# Fitting a minibinder to a Paenibacillus LytTR-type domain

The surface that this binder covers on its target, an HTH LytTR-type domain-containing protein from Paenibacillus, is built mostly of strands and loops, with a short stretch of helix at one edge. Nonpolar side chains lie among acidic, basic and uncharged polar ones. The 93-residue minibinder meets them with its first and third helices.

Target sequence: MDLMTEILGQRIYDGEIDGDQFDTFKLGEVFFVDIFQPKKNYHIPRFHTTKGLFTFITTLEACKQIFLPLGFVALDVNNLVNVEHIREVTKTFYAITAHFEGGYTANVAKGKLPLVEHLLKKG

Starting binder, the first lead: MKKKRKRRTKKDRKKEKKFYLDMRLEVQEKIFDKDFDSLDEAQKAFNELVDEQKERIKEEGEDYDRERVERFFRFLKQQLEFVFELKQELKKQ

Predicted starting complex, target first:
Amino acid sequence: MDLMTEILGQRIYDGEIDGDQFDTFKLGEVFFVDIFQPKKNYHIPRFHTTKGLFTFITTLEACKQIFLPLGFVALDVNNLVNVEHIREVTKTFYAITAHFEGGYTANVAKGKLPLVEHLLKKG
Amino acid sequence: MKKKRKRRTKKDRKKEKKFYLDMRLEVQEKIFDKDFDSLDEAQKAFNELVDEQKERIKEEGEDYDRERVERFFRFLKQQLEFVFELKQELKKQ
Repeated sequence: MDLMTEILGQRIYDGEIDGDQFDTFKLGEVFFVDIFQPKKNYHIPRFHTTKGLFTFITTLEACKQIFLPLGFVALDVNNLVNVEHIREVTKTFYAITAHFEGGYTANVAKGKLPLVEHLLKKG
Repeated sequence: MKKKRKRRTKKDRKKEKKFYLDMRLEVQEKIFDKDFDSLDEAQKAFNELVDEQKERIKEEGEDYDRERVERFFRFLKQQLEFVFELKQELKKQ
């Protein structure tokens, strides 16, 4: 597995999965992975990419086995983030947020701030 | 060239979307979340599940778009092949 590996993913549009909307994305095009719940008691990974939102039929644990060796890091309990894609990090009184292209954002736990402190926006 | 020209109500589209989501969950639980000894065994289980669902569609008289349903199952089969290969690589660690 490397950053050029392609995944045939199912698109997520407007918070929903459409059964026949599939497209490919490369692992290197993934900004971060988090979790979403398309129905009660069904939690699946959500891939935020340069091509939009996708899911792939797998688990977050399997995602860790794929992405951690590629340099992704867990910045919060439910994400895996490619730090190389972070445009900036902002900190407020209650939240630390990583910002990506296309307006996507991922949470950063307070204990994980040292991993991305060099990207912190001054202010 | 294939076209989707037949009339579909909002109720029909909602029912079809529910079918895809329910089927995805069933495939996840029965196929992807299980350990198979070989890809052939996983594919056999998947094909049996698909056949069962196709018979259910016929018995219930559902008018789902046949081309879309076939595309859905074809893509799931491709994902199965990739995931099985990935699981085998992870076991070698």

All structures and binding changes described here are computed, not measured. Each mutant is made from the current lead, the best design so far, and compared with it. Mutations always refer to the binder.

## Mutant 1: K4E/Y20W/R71Y

The binder's K4, in a loop, has no steady target contact. Y20 in helix 1 rests on target G19, and R71 in helix 3 forms a salt bridge with target D20. The combination is a large predicted loss for binding.

W20 still covers target G19, while Y71 trades the salt bridge for contact with target F22. Lost charge pairing or added bulk could be responsible.

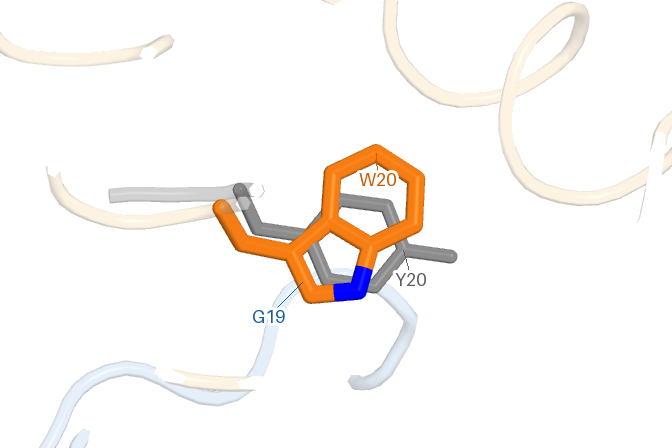
Y20W beside target G19, with the old side chain gray, the new one orange and the target blue. The close-ups each come from a single predicted structure, whose polar contacts are dashed; the description keeps to bonds found in a majority of the models.

## Mutant 2: F75N/Q79M/L90I

In helix 3, F75 lies against target L8 and F22, and L90 against target Q65. Q79 hydrogen-bonds to the backbone of target L8 and touches F56 and I57. Grafting these mutations onto the current lead leaves its modelled grip about unchanged.

N75 and I90 keep the same partners. M79 gives up the hydrogen bond but contacts target G9, F22, F56 and I57. Gains and losses may be cancelling.

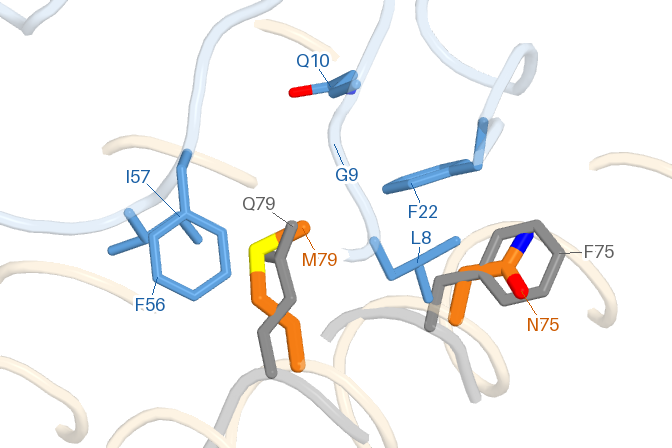
Q79M and F75N among target L8, G9, Q10, F22, F56 and I57.

## Mutant 3: D33E/R71E/Q79N

Binder D33 only grazes target T59, while R71 pairs with target D20 and Q79 bonds to the target's L8 backbone. For predicted binding, this mutant is a major setback.

E33 remains peripheral. E71 touches target F22, and the shorter N79 bonds to the backbone of target I57 instead. Placing a negative charge near target D20 and losing the L8 bond are both plausible costs.

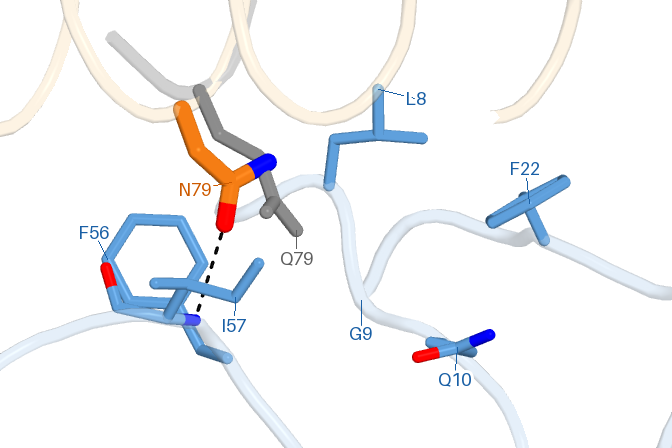
Q79N with target L8, F22, F56 and I57.

## Mutant 4: K4L/Q28S/Q78R

Binder K4 makes no lasting contact, and Q78 touches target L8. Q28, in helix 1, hydrogen-bonds to target Y42 and lies against it and I57. According to the structural model, these mutations leave binding essentially unaffected.

L4 adds no contact, R78 still meets target L8, and S28 only brushes target Y42 and I57. The hydrogen bond appears dispensable here, unless another mutation compensates.

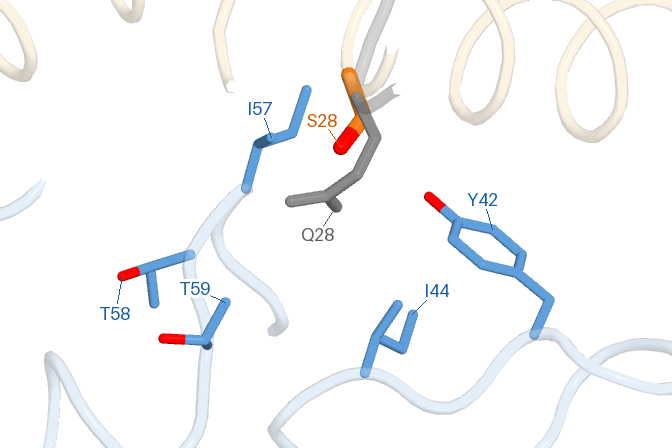
Q28S near target Y42 and I57.

## Mutant 5: L21H

L21, in binder helix 1, nestles against target P38, K39 and Y42. Given L21H, predicted binding drops sharply.

Histidine retains only P38. A flat, polar ring probably cannot replace leucine's branched hydrocarbon against a proline, a tyrosine and the nonpolar stem of a lysine.

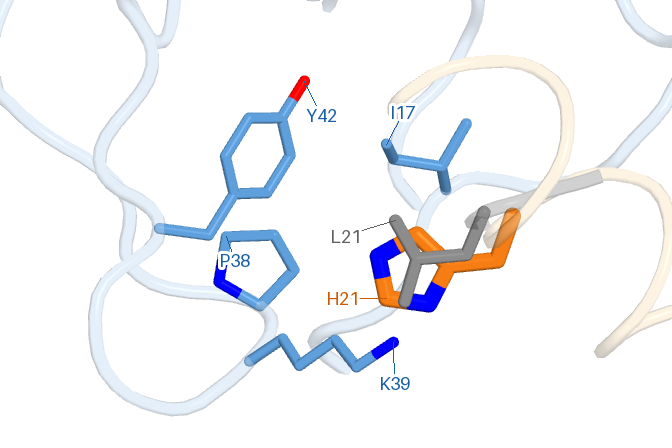
L21H facing target P38, K39 and Y42.

## Mutant 6: R24F

R24, in binder helix 1, hydrogen-bonds to target Q10 and Y42 and leans on I57. The R24F variant is expected to lose affinity.

F24 touches target Q10, I17, I44, T55 and I57, but the hydrogen bonds go, and binder L21 slips off target K39 and Y42. The rigid ring may gain its contacts at its neighbor's expense.

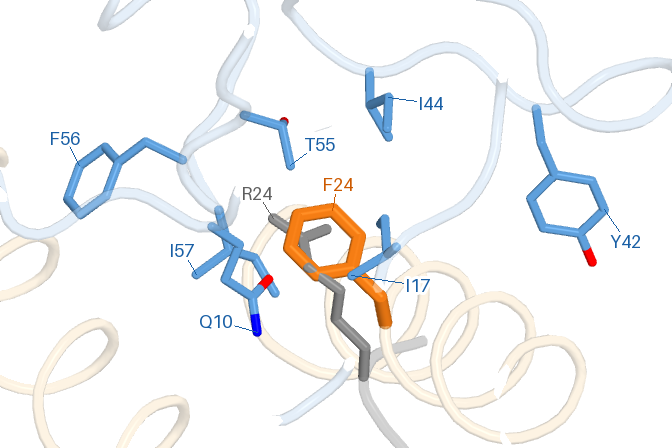
R24F among target Q10, I17, Y42, I44, T55 and I57.

## Mutant 7: Q28N

This mutation removes one methylene from binder Q28, which reaches target Y42 and I57. It is a large computed loss for binding.

N28 scarcely reaches I57 and makes no bond to Y42, and binder L21 loses target K39. Shortening alone does not explain the result, since the smaller serine is tolerated in mutant 4, albeit with two other mutations.

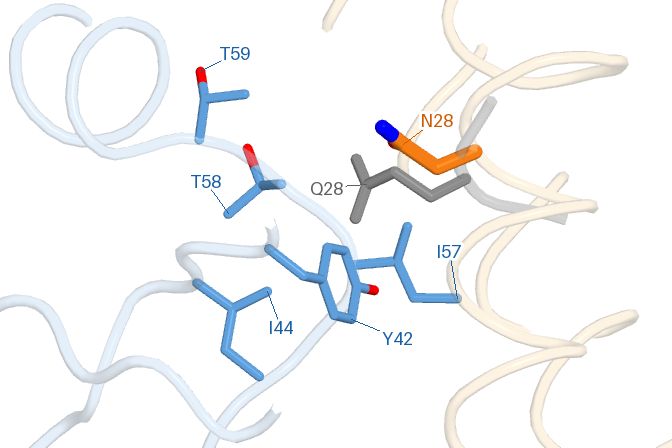
Q28N near target Y42 and I57.

## Mutant 8: L21M

Methionine replaces the binder leucine that contacts target P38, K39 and Y42. Introducing it loosens the current lead's predicted grip.

M21 keeps P38 and Y42 and adds target I17, but loses K39. Binder Q28 also loses its bond to target Y42. The penalty is milder than with histidine, suggesting that nonpolar character helps and that leucine's shape matters too.

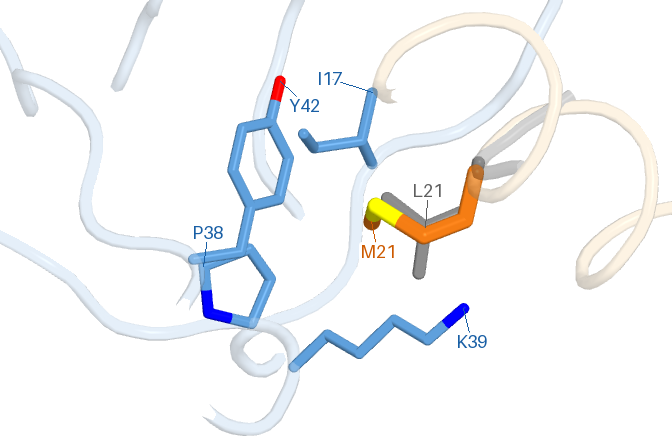
L21M against target I17, P38, K39 and Y42.

## Mutant 9: Y20H/R68F/R71M

Binder Y20 covers target G19. In helix 3, R68 forms salt bridges with target D18 and D20, and R71 with D20. The prediction is a severe setback.

The mutant cannot be placed on the target with confidence, so its contacts are unknown. Removing both arginines from an acidic loop is a plausible cause, though Y20H may contribute.

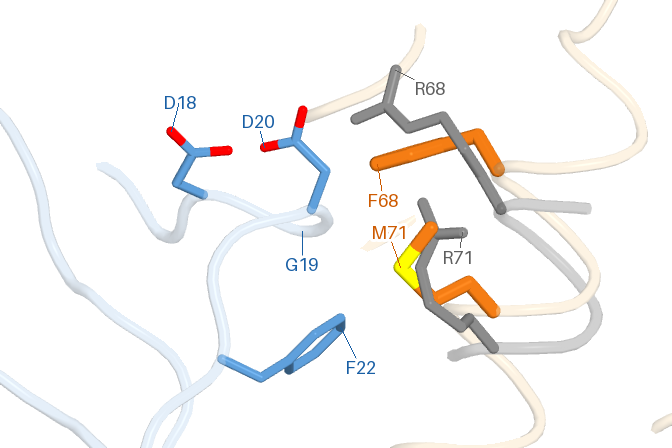
R68F and R71M with target D18, G19, D20 and F22.

## Mutant 10: R24K

Lysine preserves the charge of binder R24, which bonds to target Q10 and Y42 and touches I57. In the model, R24K has little effect on binding.

K24 keeps the Q10 bond and lies against target I17 and I57. Arginine's bond to Y42 thus seems replaceable when a long, flexible chain remains.

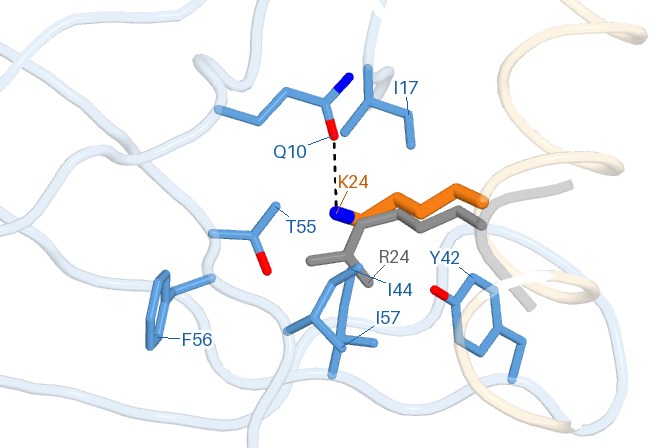
R24K with target Q10, I17, Y42 and I57.

## Mutant 11: F75K

The ring of binder F75 sits against target L8 and F22. With F75K, predicted binding rises, and this mutant becomes the current lead.

K75 touches the same pair, presumably through its methylenes. Nearby, binder L76 gains target F22, and binder F72 shifts from target G19 to D20. A slimmer side chain may let helix 3 settle differently, and its charge may suit this acidic region, although it forms no salt bridge.

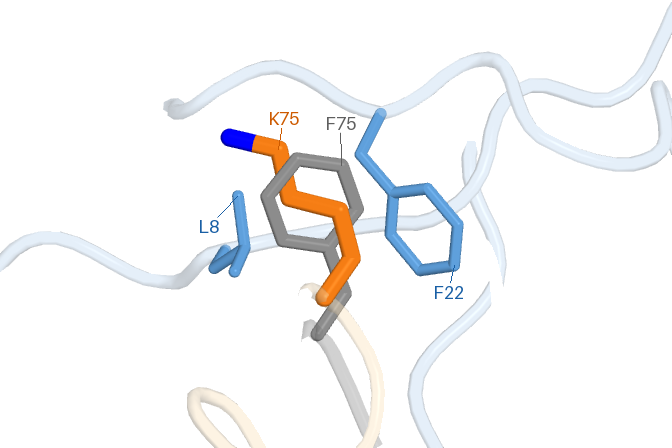
F75K against target L8 and F22.

## Mutant 12: L90I

Binder L90, near the end of helix 3, touches target Q65. On the lead carrying F75K, the L90I variant is predicted to lose affinity.

I90 still touches Q65, while binder L76 loses target F22 and binder F72 regains target G19. Isoleucine suits helices less well than leucine, but the local contacts offer no clear explanation.

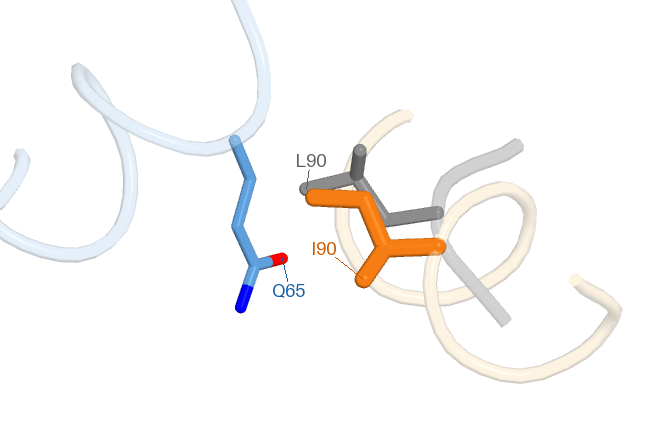
L90I beside target Q65.

## Mutant 13: R24M/R74E/L90I

In the current lead, R24 bonds to target Q10, Y42 and T55 and touches I44 and I57. R74 has no steady partner, and L90 meets target Q65. The combination is a predicted gain for binding, and all three mutations join F75K in the new lead.

M24 lies against target Q10, I17 and I57, E74 makes no lasting contact, and I90 keeps target Q65. Binder Q79 gains a hydrogen bond to target Q10, while R71 loses its salt bridge. Methionine may suit the two isoleucines, but this mutant alone cannot assign the credit.

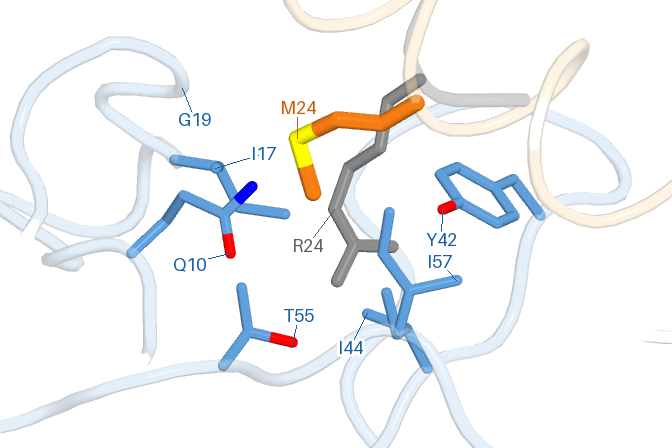
R24M among target Q10, I17, Y42, I44, T55 and I57.

## Mutant 14: Y20M/L21R/K75F

Binder Y20 now covers target G19 and D20, L21 contacts target P38, K39 and Y42, and K75 meets target L8 and F22. These mutations greatly weaken the current lead's modelled grip.

M20 and F75 keep their partners. R21 touches target P38 and bonds to its backbone, but loses K39 and Y42, as histidine did. That loss and the reversal of F75K probably both contribute.

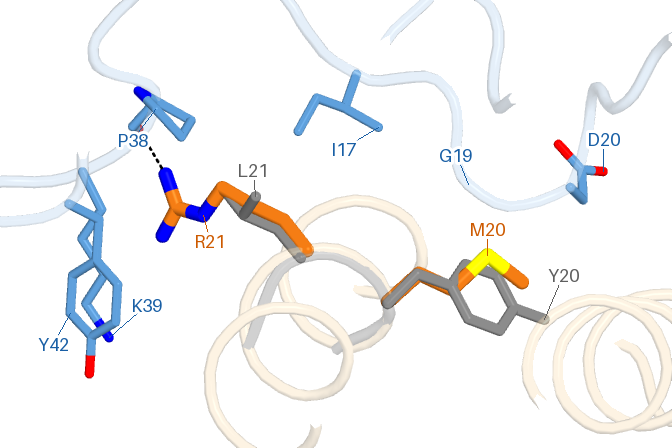
L21R and Y20M with target G19, D20, P38, K39 and Y42.

## Mutant 15: Y20H/Q79R/L86E

Binder Y20 rests on target G19 and D20. Q79 bonds to target Q10 and the L8 backbone, and L86 lies against target M1 and I66. This set is likely a major setback for binding.

No reliable bound arrangement emerges. Two new charges face largely nonpolar surfaces, which could be costly, but Y20H also appears in mutant 9, the other case with no dependable placement.

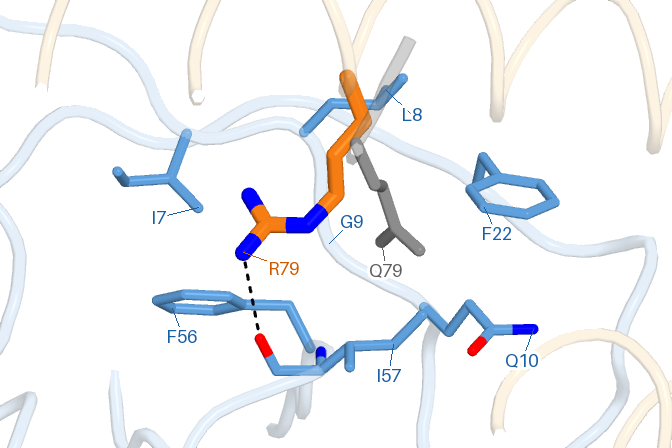
Q79R with target L8, Q10, F22, F56 and I57.

## Mutant 16: Y20I/L25V/Q78V

Binder Y20 touches target G19 and D20, L25 touches target Y42, and Q78 touches target L8. According to the model, the three mutations together decrease binding.

I20 keeps only G19, while V25 and V78 retain their partners. Binder L21 loses target Y42. All three new residues are beta-branched and may fit the helices poorly, and salt bridges regained by binder R68 and R71 do not make up the difference.

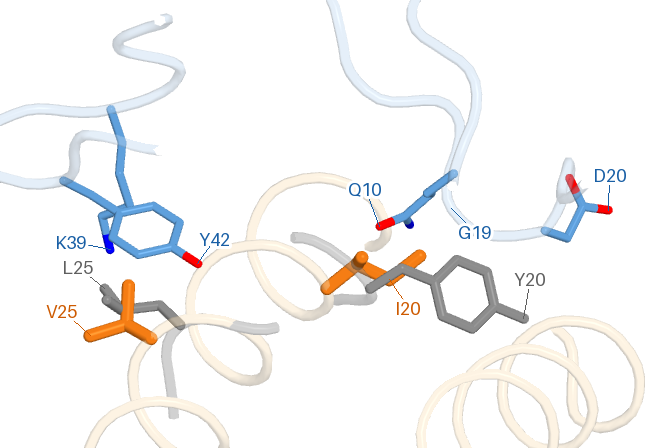
Y20I and L25V with target G19, D20 and Y42.

## Mutant 17: M24R

This mutation restores arginine where binder M24 contacts target Q10, I17 and I57. Computed binding drops.

R24 again bonds to target Q10, Y42 and T55, but it misses I17, and binder Q79 loses its bond to target Q10. The reversion isolates methionine's benefit in this background. It plausibly comes from nonpolar contact and from leaving Q10 available to Q79.

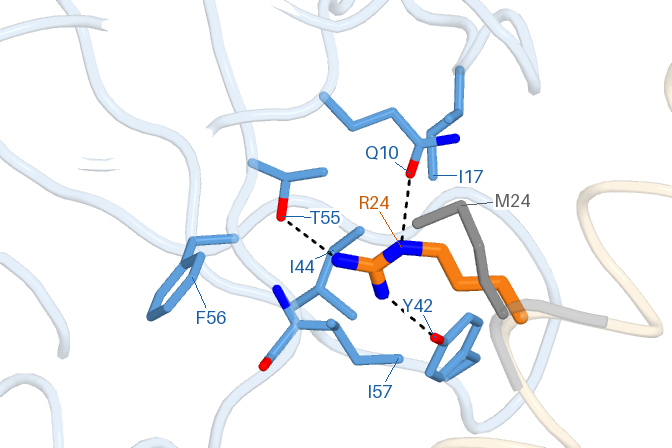
M24R among target Q10, I17, Y42, T55 and I57.

## Mutant 18: Q79M

Binder Q79 bonds to target Q10 and the L8 backbone while touching L8 and F56. The Q79M variant is expected to lose much of its affinity.

M79 contacts target G9, F22, F56 and I57 but makes neither hydrogen bond. The same mutation is tolerated in mutant 2, perhaps because F75N offsets it, or because Q79 in that lead has no Q10 bond to lose.

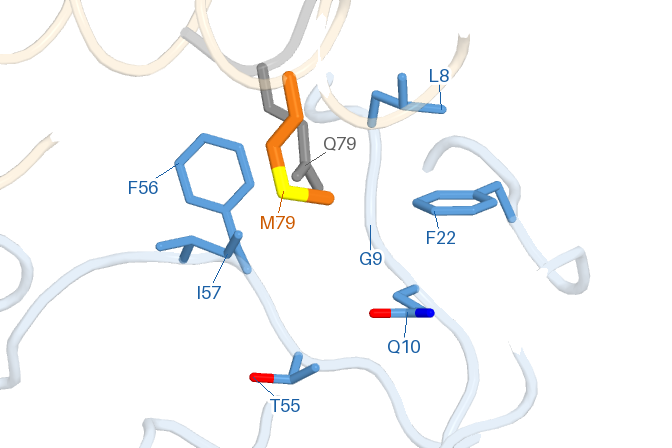
Q79M among target L8, G9, Q10, F22, F56 and I57.

## Mutant 19: Q28R

In the current lead, Q28 bonds to target Y42 and the T58 backbone and touches I57. Q28R is a predicted loss for binding.

R28 keeps I57 but bonds to the backbone of target H43 instead, and binder L21 loses target K39 and Y42. The longer side chain probably disturbs that neighboring patch.

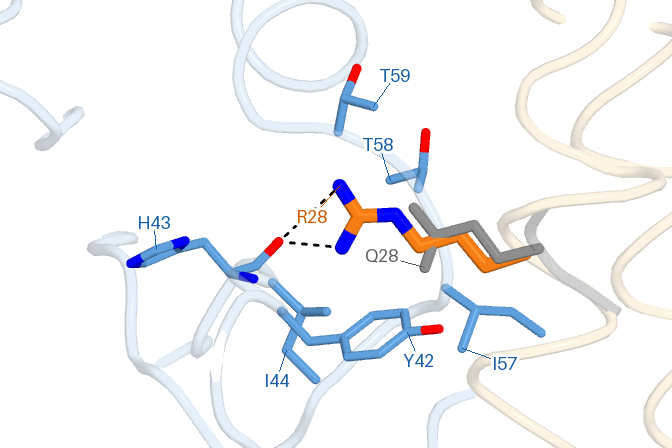
Q28R with target Y42, H43, I57 and T58.

## What the target asks of a binder

The best design is mutant 13, which carries R24M/R74E/F75K/L90I. Its modelled interface is confident, and its predicted binding is far better than that of the starting binder.

Final sequence: MKKKRKRRTKKDRKKEKKFYLDMMLEVQEKIFDKDFDSLDEAQKAFNELVDEQKERIKEEGEDYDRERVERFFEKLKQQLEFVFELKQEIKKQ

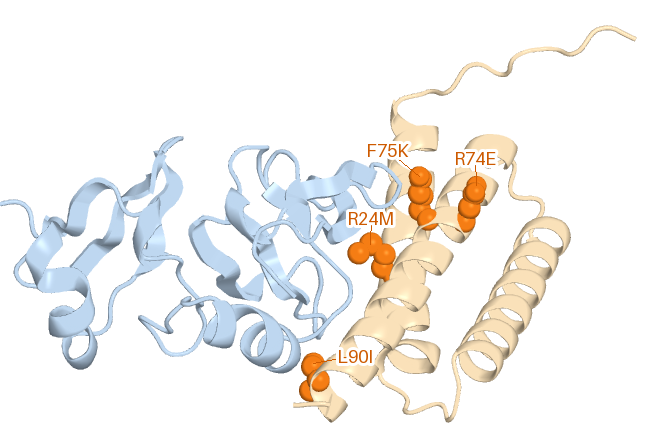
The final complex, with the target pale blue, the binder pale orange and the side chains that differ from the start as orange spheres.

On binder helix 1, the predictions favor leucine at 21, against target P38, K39 and Y42. At 24 they favor a flexible nonpolar chain, methionine, beside target I17 and I57. Glutamine at 28 reaches target Y42 and the T58 backbone and does better than asparagine or arginine. Y20 is prudent to keep, although it is never changed alone.

On helix 3, they favor lysine over phenylalanine at 75, beside target L8 and F22, and glutamine at 79, bonding to target Q10 and the L8 backbone. Binder R68 pairs with target D20, while F72, F82, V83 and L86 supply nonpolar contact, though none of these is tested singly. E74 and I90 have no demonstrated benefit, and L90I alone is unfavorable.

The predictions argue against polar or charged residues at binder position 21, a phenylalanine ring at 24, and trading the hydrogen bonds of Q79 for nonpolar contact in the final design. They favor side chains that fit their own site while preserving their neighbors' contacts, even over ones that touch more of the target.